The target, a HEAT repeat-containing protein from Actinomycetes, had the sequence: MTAAKRFERAMRLMRRHDPQSQEDGFRLLLPHAADHVGELLQAFADEHDHGLRCWLLELIGAARSPAALPLLVEQLHGDDTSLREWAARGLRLLDTKPAREHLWRARADGLIG

The starting binder, a nanobody (VHH), had the sequence: DVQLQESGGGSVQAGGSLTLSCTASGLTGRIYRDGWYRQAPGKERELIATIRMLHFAMYKDSVQGRFIITRDNTGDNTKSTVTLQMNRLKPEDTAVYYCNTYFSYPIDETWGQGTRVTVSS

Predicted starting complex, target first:
């Protein structure tokens, strides 16, 4: 399966209302998240469904790409508790100096535990 | 390695309740999600509930509103407990229930041994 077909299939599966289909799509992308950083960032920017935004942000964090830092920081400071928690997890996984500094400040400000 | 220990299965009359528990130990901070599967006699194993972090729960339509998955994450990355509260049980819920963790770094999966739930009419 080509990389482009992998991403499209995974997105179709994750958009279904069935937990097994969603899990299958997530698991299809997770080992390859680093190969799809651009597509994941764009999909998150375009997505309005809260659950799917959470799945996408989880995958973005799992990619462990410095390119995701601006988005992860943005969501860390946002109003959505779920996205904030996923962003914090993504920053922990990225574990660059800027990521650690943002986490420290957010914890000091009471945004995360 | 993450290790799973399940409890809480048993027999109950229709309309009753059971609580299943799954305790994971090891490097639990690596867990992407916890899940409950079930397998009824002669059927394929099906995913019925998942939880990511403490509060992002999703359910199969057949259990939505009756089953509640929760996760105790006390900040300890070596232990967590996931609970499946099963209410208004039906004979169709009769199955072996398996807890399952899926985690990163390395990407892997761990299953519990299963706990039997029997719901009589």
């Amino acid at each position: 399966m080509t990389a482009a077909k992998r991403f499209e299939r995974a997105m179709r599966l994750m958009r279904r209302h069935d937990p097994q289909s969603q899990e299958d799509g997530f698991r299809l992308l997770l080992p390859h998240a680093a190969d799809h950083v651009g597509e994941l960032l764009q999909a998150f920017a375009d997505e309005h469904d809260h659950g799917l935004r959470c799945w996408l942000l989880e995958l973005i964090g799992a990619a462990r790409s410095p390119a995701a830092l601006p988005l992860l920081v943005e969501q860390l400071h946002g109003d959505d508790t779920s996205l904030r928690e996923w962003a914090a997890r993504g920053l922990r996984l990225l574990d660059t100096k800027p990521a650690r500094e943002h986490l420290w400040r957010a914890r000091a400000d009471g945004l995360i535990g | 390695d993450v290790q799973l220990q399940e409890s809480g299965g048993g027999s109950v009359q229709a309309g009753g309740s059971l609580t299943l528990s799954c305790t994971a130990s090891g490097l639990t901070g690596r867990i992407y999600r916890d899940g409950w599967y079930r397998q009824a006699p002669g059927k394929e194993r099906e995913l019925i509930a998942t939880i990511r972090m403490l509060h992002f729960a999703m359910y199969k339509d057949s259990v939505q509103g009756r089953f509640i998955i929760t996760r105790d994450n006390t900040g300890d990355n070596t232990k967590s407990t996931v609970t499946l509260q099963m209410n208004r049980l039906k004979p169709e819920d009769t199955a072996v229930y398996y807890c399952n963790t899926y985690f990163s770094y390395p990407i892997d999966e761990t299953w519990g041994q299963g706990t039997r739930v029997t719901v009589s009419s």

The site was mostly helical. On the target, hydrophobic side chains such as Phe26, Leu30, Trp55 and Trp86 lay among acidic residues (Glu23, Glu58, Glu85) and basic ones (Arg27, Arg89, Arg92). The nanobody met this surface with all three complementarity-determining regions (CDRs) and part of its framework. Residues were numbered sequentially along each chain.

Each design was made from, and compared with, the best sequence up to that point, called the parent sequence. All structures and effects were computed, and none was measured experimentally.

## Design 1: R30I

R30I replaced a CDR1 arginine that only grazed target Arg89. The predicted effect was negative, and the parent sequence was retained. No reliable binding pose emerged, a result that the slight original contact did not explain.

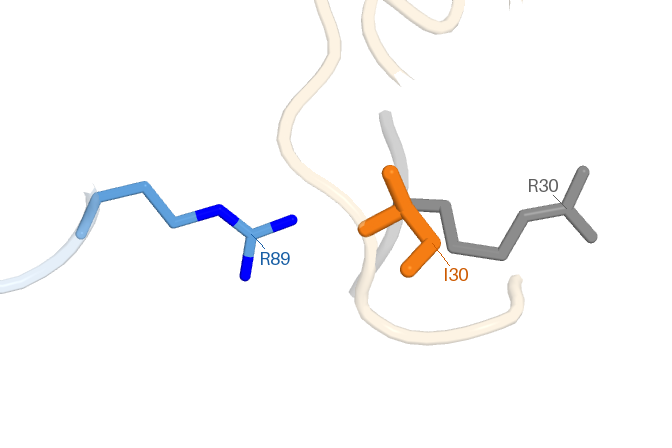
R30I beside target Arg89, with the old side chain in gray, the new one in orange and the target in blue. Dashes in these pictures mark polar contacts in a single prediction; the text counts only contacts that most of the models share.

## Design 2: R33T

R33T removed a CDR1 arginine that formed a salt bridge with target Glu23 while lying near the like charge of target Arg27. The design underperformed in silico and was dropped. Its placement on the target was uncertain, suggesting that the salt bridge was worth more than any relief from repulsion.

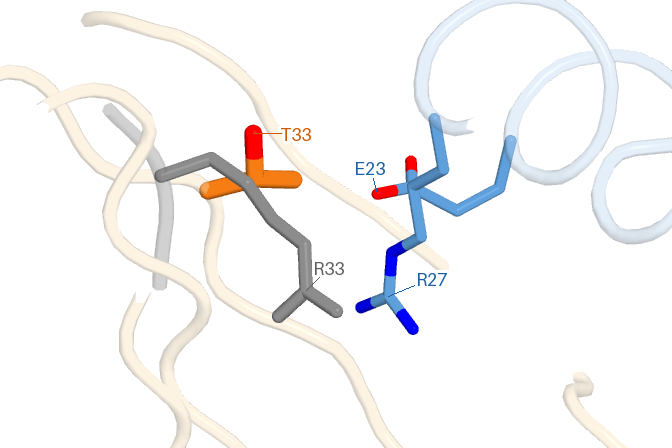
R33T with target Glu23 and Arg27.

## Design 3: M53L + Y105S

M53L + Y105S altered CDR2 Met53, which rested on target Glu85 and Trp86, and CDR3 Tyr105, which lay against target Arg64 and Leu93. Predicted binding was essentially unchanged, so the parent sequence stayed.

Leu53 kept the methionine's partners, whereas the small Ser105 hardly reached those of the tyrosine. Binder Ile31 gained packing against target Trp86 and Arg89, and binder His55 lost its hydrogen bond to target Ser82. These gains and losses may have canceled.

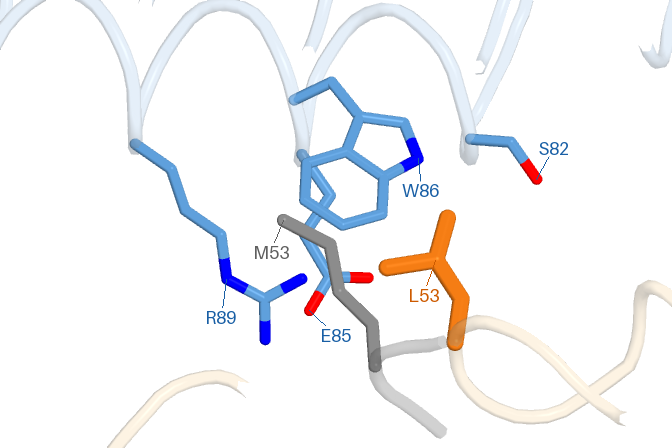
M53L with target Ser82, Glu85, Trp86 and Arg89.

## Design 4: I107M

I107M changed a CDR3 residue seated against target Leu30 and Pro31. Predicted affinity decreased, and the substitution was discarded. The model gave no dependable pose. A compact, branched side chain may have suited this hydrophobic patch better than flexible methionine.

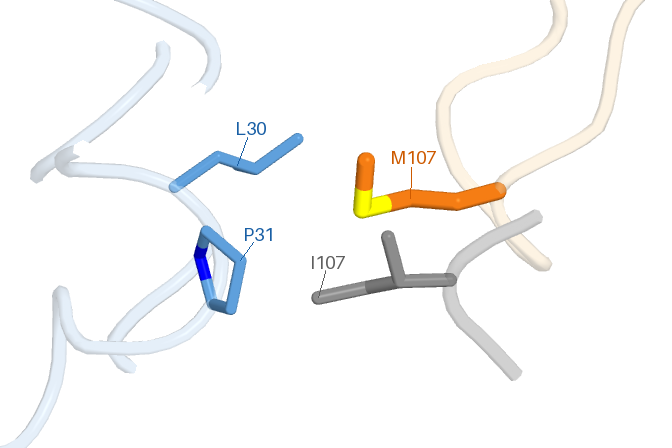
I107M with target Leu30 and Pro31.

## Design 5: L54Y + H55M

L54Y + H55M replaced two CDR2 neighbors: Leu54, which had no consistent target contact, and His55, which hydrogen-bonded to target Ser82. The pair was computed to be favorable, and this design became the parent sequence.

Tyr54 lay against target Ser82, Glu85, Trp86 and Arg89, making a backbone hydrogen bond to Ser82 and a further hydrogen bond to Arg89. Met55 found no steady partner. Binder Ile31 gained packing with target Trp86 and Arg89, and framework Leu47 gained a backbone hydrogen bond to target Gln20. Binder Arg52 lost its contacts with target Glu23 and Trp86, and binder Met53 left target Glu85. The broad aromatic contact plausibly outweighed these losses, although the two substitutions were not tested separately.

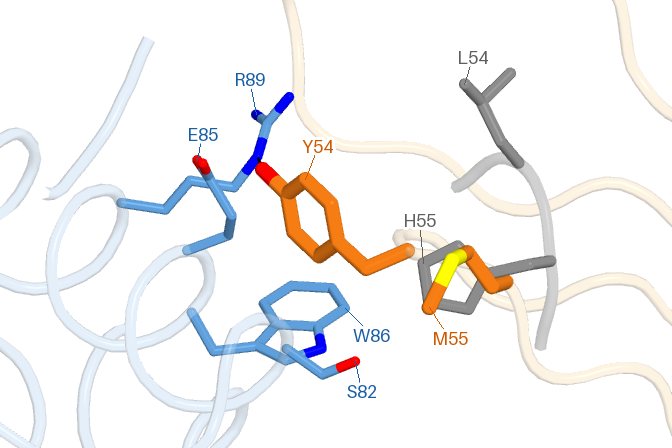
L54Y + H55M with target Ser82, Glu85, Trp86 and Arg89, the old binder superimposed on the new pose.

## Design 6: M53F

M53F put an aromatic ring in place of CDR2 Met53, which now touched target Trp86 and Arg89. Predicted binding was reduced, and methionine was kept. Phe53 only brushed Trp86, and neighboring binder Tyr54 lost both its packing and its hydrogen bond with Arg89. The rigid ring probably fitted poorly in a space that had accommodated methionine or leucine.

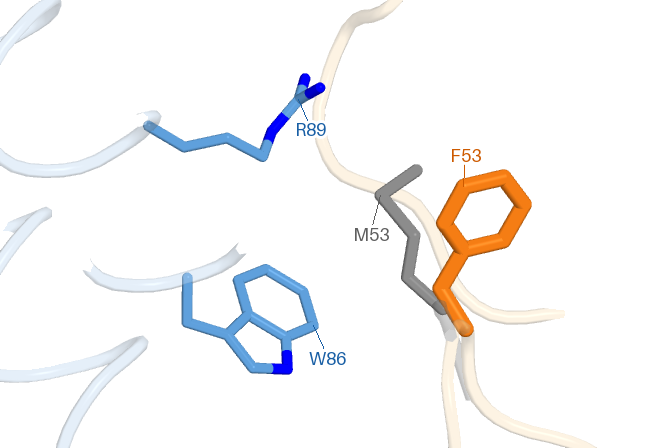
M53F with target Trp86 and Arg89.

## Design 7: G29I + R52K

G29I + R52K changed CDR1 Gly29, in marginal contact with target Arg89 and Arg92, and CDR2 Arg52, which lay on target Trp55. The predicted effect was about neutral, and neither substitution was carried forward.

Ile29 made no lasting contact, while Lys52 formed a salt bridge with target Glu58 and touched target Trp86. Binder Met53 lost its packing against Trp86 and Arg89, and binder Tyr54 its hydrogen bond to Arg89. The new charge pair may have offset those losses.

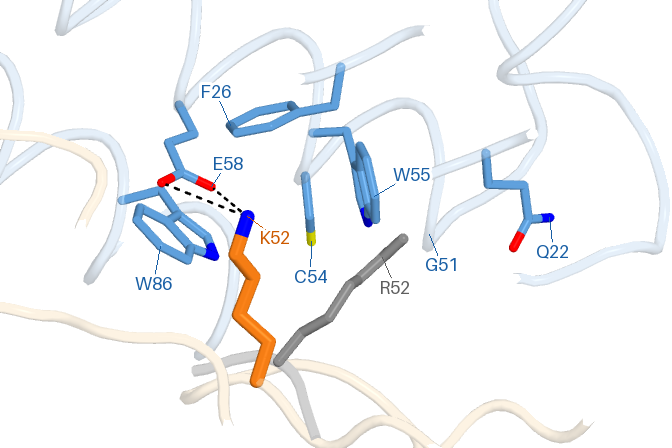
R52K with nearby target residues, including Trp55, Glu58 and Trp86.

## Design 8: I31E

I31E introduced a negative charge in CDR1, where isoleucine contacted target Trp86, Arg89 and Leu93. This design outperformed the parent sequence in silico and replaced it.

Glu31 still packed against Trp86 and Arg89 and added a salt bridge to the latter, the likely source of the gain. Binder Met55 now reached target Trp55, and binder Ser104 reached target Phe26 and Glu58, while binder Met53 and Tyr54 gave up their contacts with Arg89.

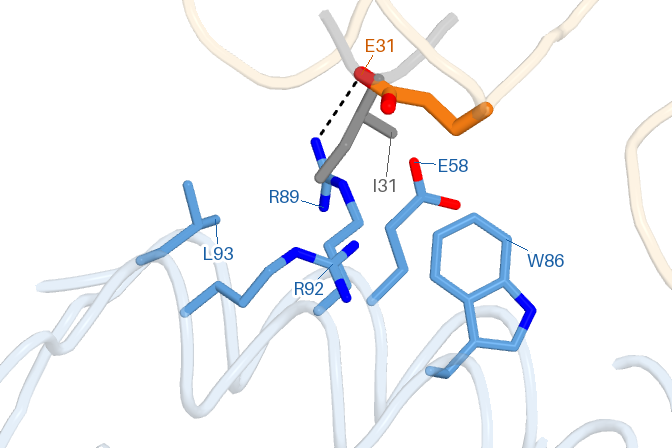
I31E with target Glu58, Trp86, Arg89, Arg92 and Leu93.

## Design 9: Y54A

Y54A truncated the CDR2 tyrosine that covered target Ser82, Glu85 and Trp86 and made a backbone hydrogen bond to Ser82. Predicted affinity decreased sharply, and the design was rejected.

Ala54 held no steady contact, and the pose shifted. Binder Glu31 lost target Trp86, and binder Met55 lost target Gly51 and Trp55. New packing by binder Arg52, Met53 and Phe56 did not compensate, suggesting that the tyrosine ring had anchored the loop.

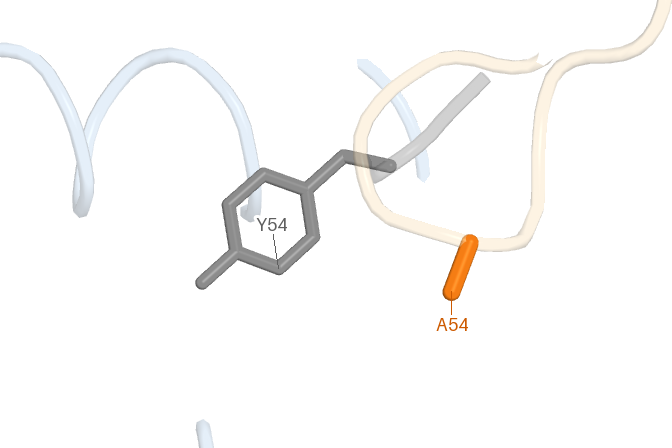
Y54A, with the old binder superimposed on the new pose and no target residue near enough to draw.

## Design 10: Y54R

Y54R exchanged the same tyrosine, lying on target Ser82, Glu85 and Trp86, for a long, positive side chain. The substitution was computed to be strongly unfavorable and was not kept.

Arg54 formed a salt bridge with Glu85 but sat near the like charge of target Arg89. Binder Met55 again lost target Gly51 and Trp55, and binder Asn100 lost a hydrogen bond to target Arg27. A charge pair apparently could not replace the ring's packing.

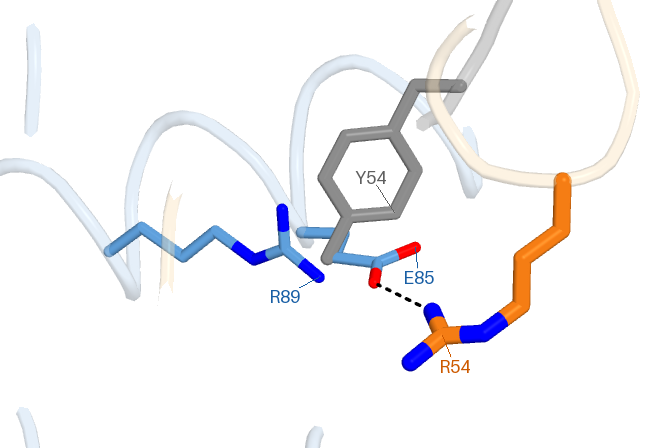
Y54R with target Glu85 and Arg89, the old binder superimposed on the new pose.

## Design 11: R52V

R52V replaced the CDR2 arginine that, in this parent sequence, lay on target Trp55 and formed a salt bridge with target Glu58. Predicted binding was greatly reduced, so arginine stayed. No well-defined complex was obtained. Valine probably lacked both the reach and the charge that arginine or lysine could offer Glu58.

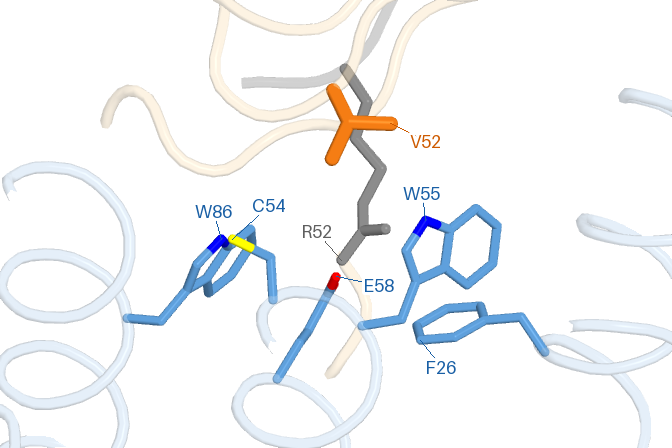
R52V with target Phe26, Cys54, Trp55, Glu58 and Trp86.

## Design 12: Y102F

Y102F removed the hydroxyl from a CDR3 ring resting on target Arg27 and Leu30. Predicted affinity increased, making this the new parent sequence.

Phe102 kept both contacts, and binder Glu31 gained a salt bridge with target Arg92. Removing the hydroxyl may have lowered the cost of burying the ring, but the local contacts did not explain the gain.

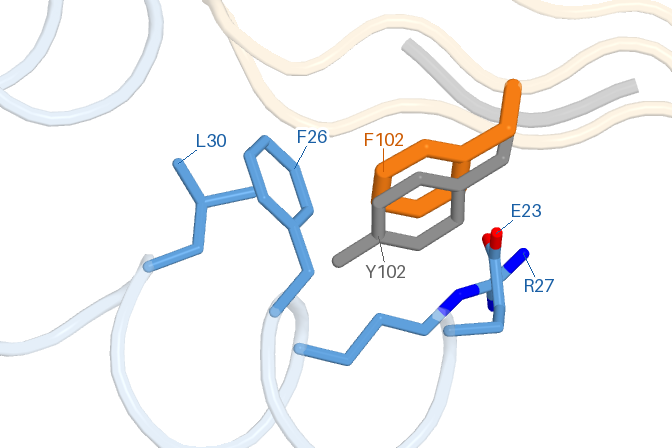
Y102F with target Glu23, Phe26, Arg27 and Leu30.

## Design 13: E31D

E31D shortened the CDR1 glutamate that packed against target Trp86 and Arg89 and formed salt bridges with target Arg89 and Arg92. The design underperformed in silico, leaving the parent sequence in place. Asp31 kept its interactions with Arg89 but lost Trp86 and Arg92. With the charge conserved, shorter reach was the likely cause.

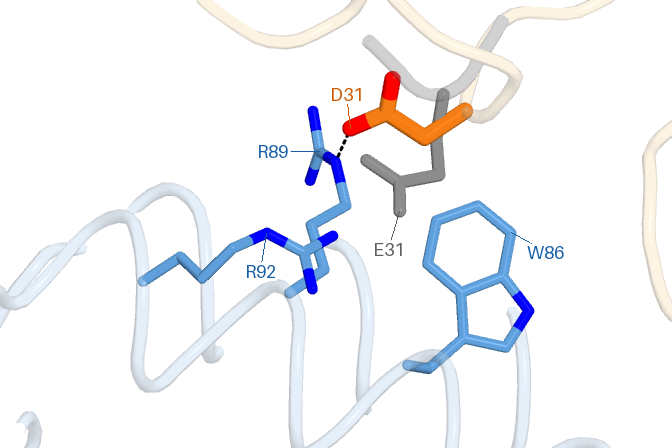
E31D with target Trp86, Arg89 and Arg92.

## Design 14: Y54R

Y54R was made again, now in a parent sequence carrying Phe102, where Tyr54 still contacted target Ser82, Glu85 and Trp86. The predicted effect was strongly negative, and tyrosine was retained.

This time Arg54 had no consistent partner. Binder Met53 gained packing with Glu85 and Trp86, while binder Met55 lost target Gly51 and Cys54. The pattern again suggested that the tyrosine held its neighbors in position.

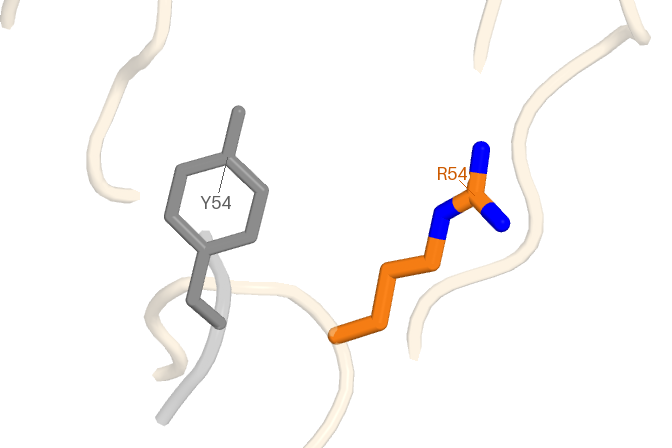
Y54R, with the old binder overlaid on the new pose and no target residue close enough to show.

## Design 15: E109D

E109D shortened the CDR3 glutamate paired with target Arg27. Predicted affinity stayed about the same, and the substitution was not adopted. Asp109 preserved the salt bridge, while binder Arg33 gained contact with target Trp55 and binder Met55 lost target Gly51. Charge appeared to matter more than length here.

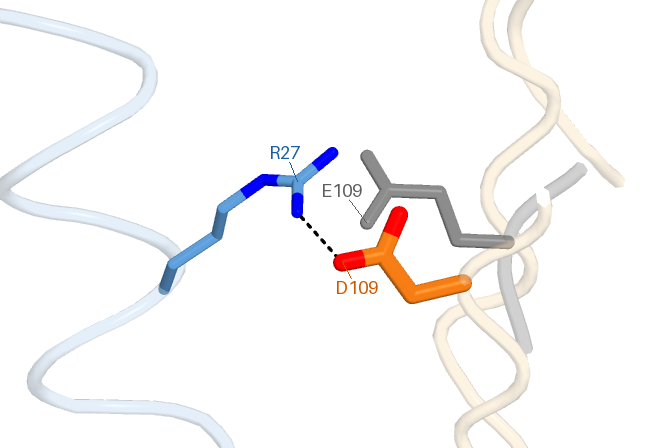
E109D with target Arg27.

## Design 16: E31W

E31W placed a large aromatic side chain where CDR1 Glu31 touched target Trp86 and paired with target Arg89 and Arg92. The substitution was computed to be unfavorable, and glutamate was kept.

Trp31 packed against target Glu85, Trp86 and Arg89 but could form neither salt bridge, and binder Tyr54 lost its contact with Trp86. Added bulk seemed a poor exchange for complementary charge.

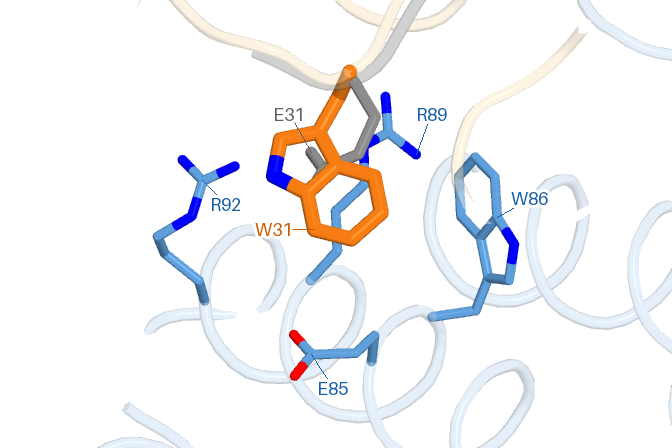
E31W with target Glu85, Trp86, Arg89 and Arg92.

## Final design and target preferences

Design 12 was the best overall, carrying I31E + L54Y + H55M + Y102F. Its predicted binding was greatly improved over the starting nanobody, and its interface was modeled with confidence.

Its sequence was: DVQLQESGGGSVQAGGSLTLSCTASGLTGREYRDGWYRQAPGKERELIATIRMYMFAMYKDSVQGRFIITRDNTGDNTKSTVTLQMNRLKPEDTAVYYCNTFFSYPIDETWGQGTRVTVSS

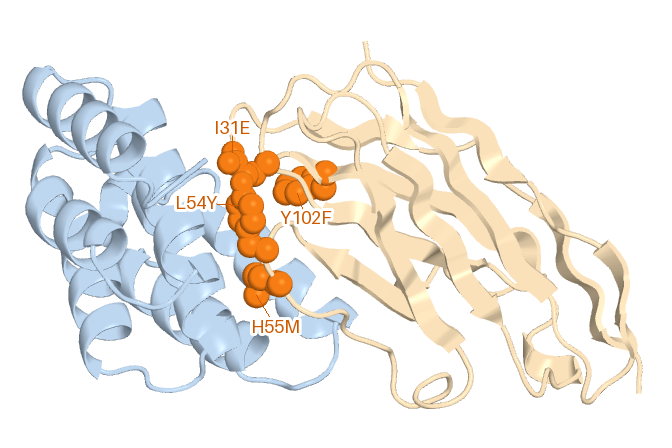
The final complex, with the target in pale blue, the binder in pale orange and side chains that differ from the start as orange spheres.

The predictions most strongly favored two CDR2 residues: a tyrosine at position 54 against target Ser82, Glu85 and Trp86, and a long, positive side chain at 52 beside target Glu23, Trp55 and Glu58. In CDR1, they favored glutamate at 31, long enough to reach target Arg89 and Arg92, and arginine at 33 opposite target Glu23. In CDR3, they favored phenylalanine at 102 and isoleucine at 107 around target Leu30, and accepted either acidic residue at 109 opposite target Arg27. Binder Leu47, Met55, Met58, Ser104 and Tyr105 completed the modeled interface, although their individual contributions were not isolated.

The predictions argued against alanine or arginine at binder position 54, valine at 52, phenylalanine at 53, a shorter or uncharged side chain at 31, methionine at 107, and loss of the arginines at 30 and 33.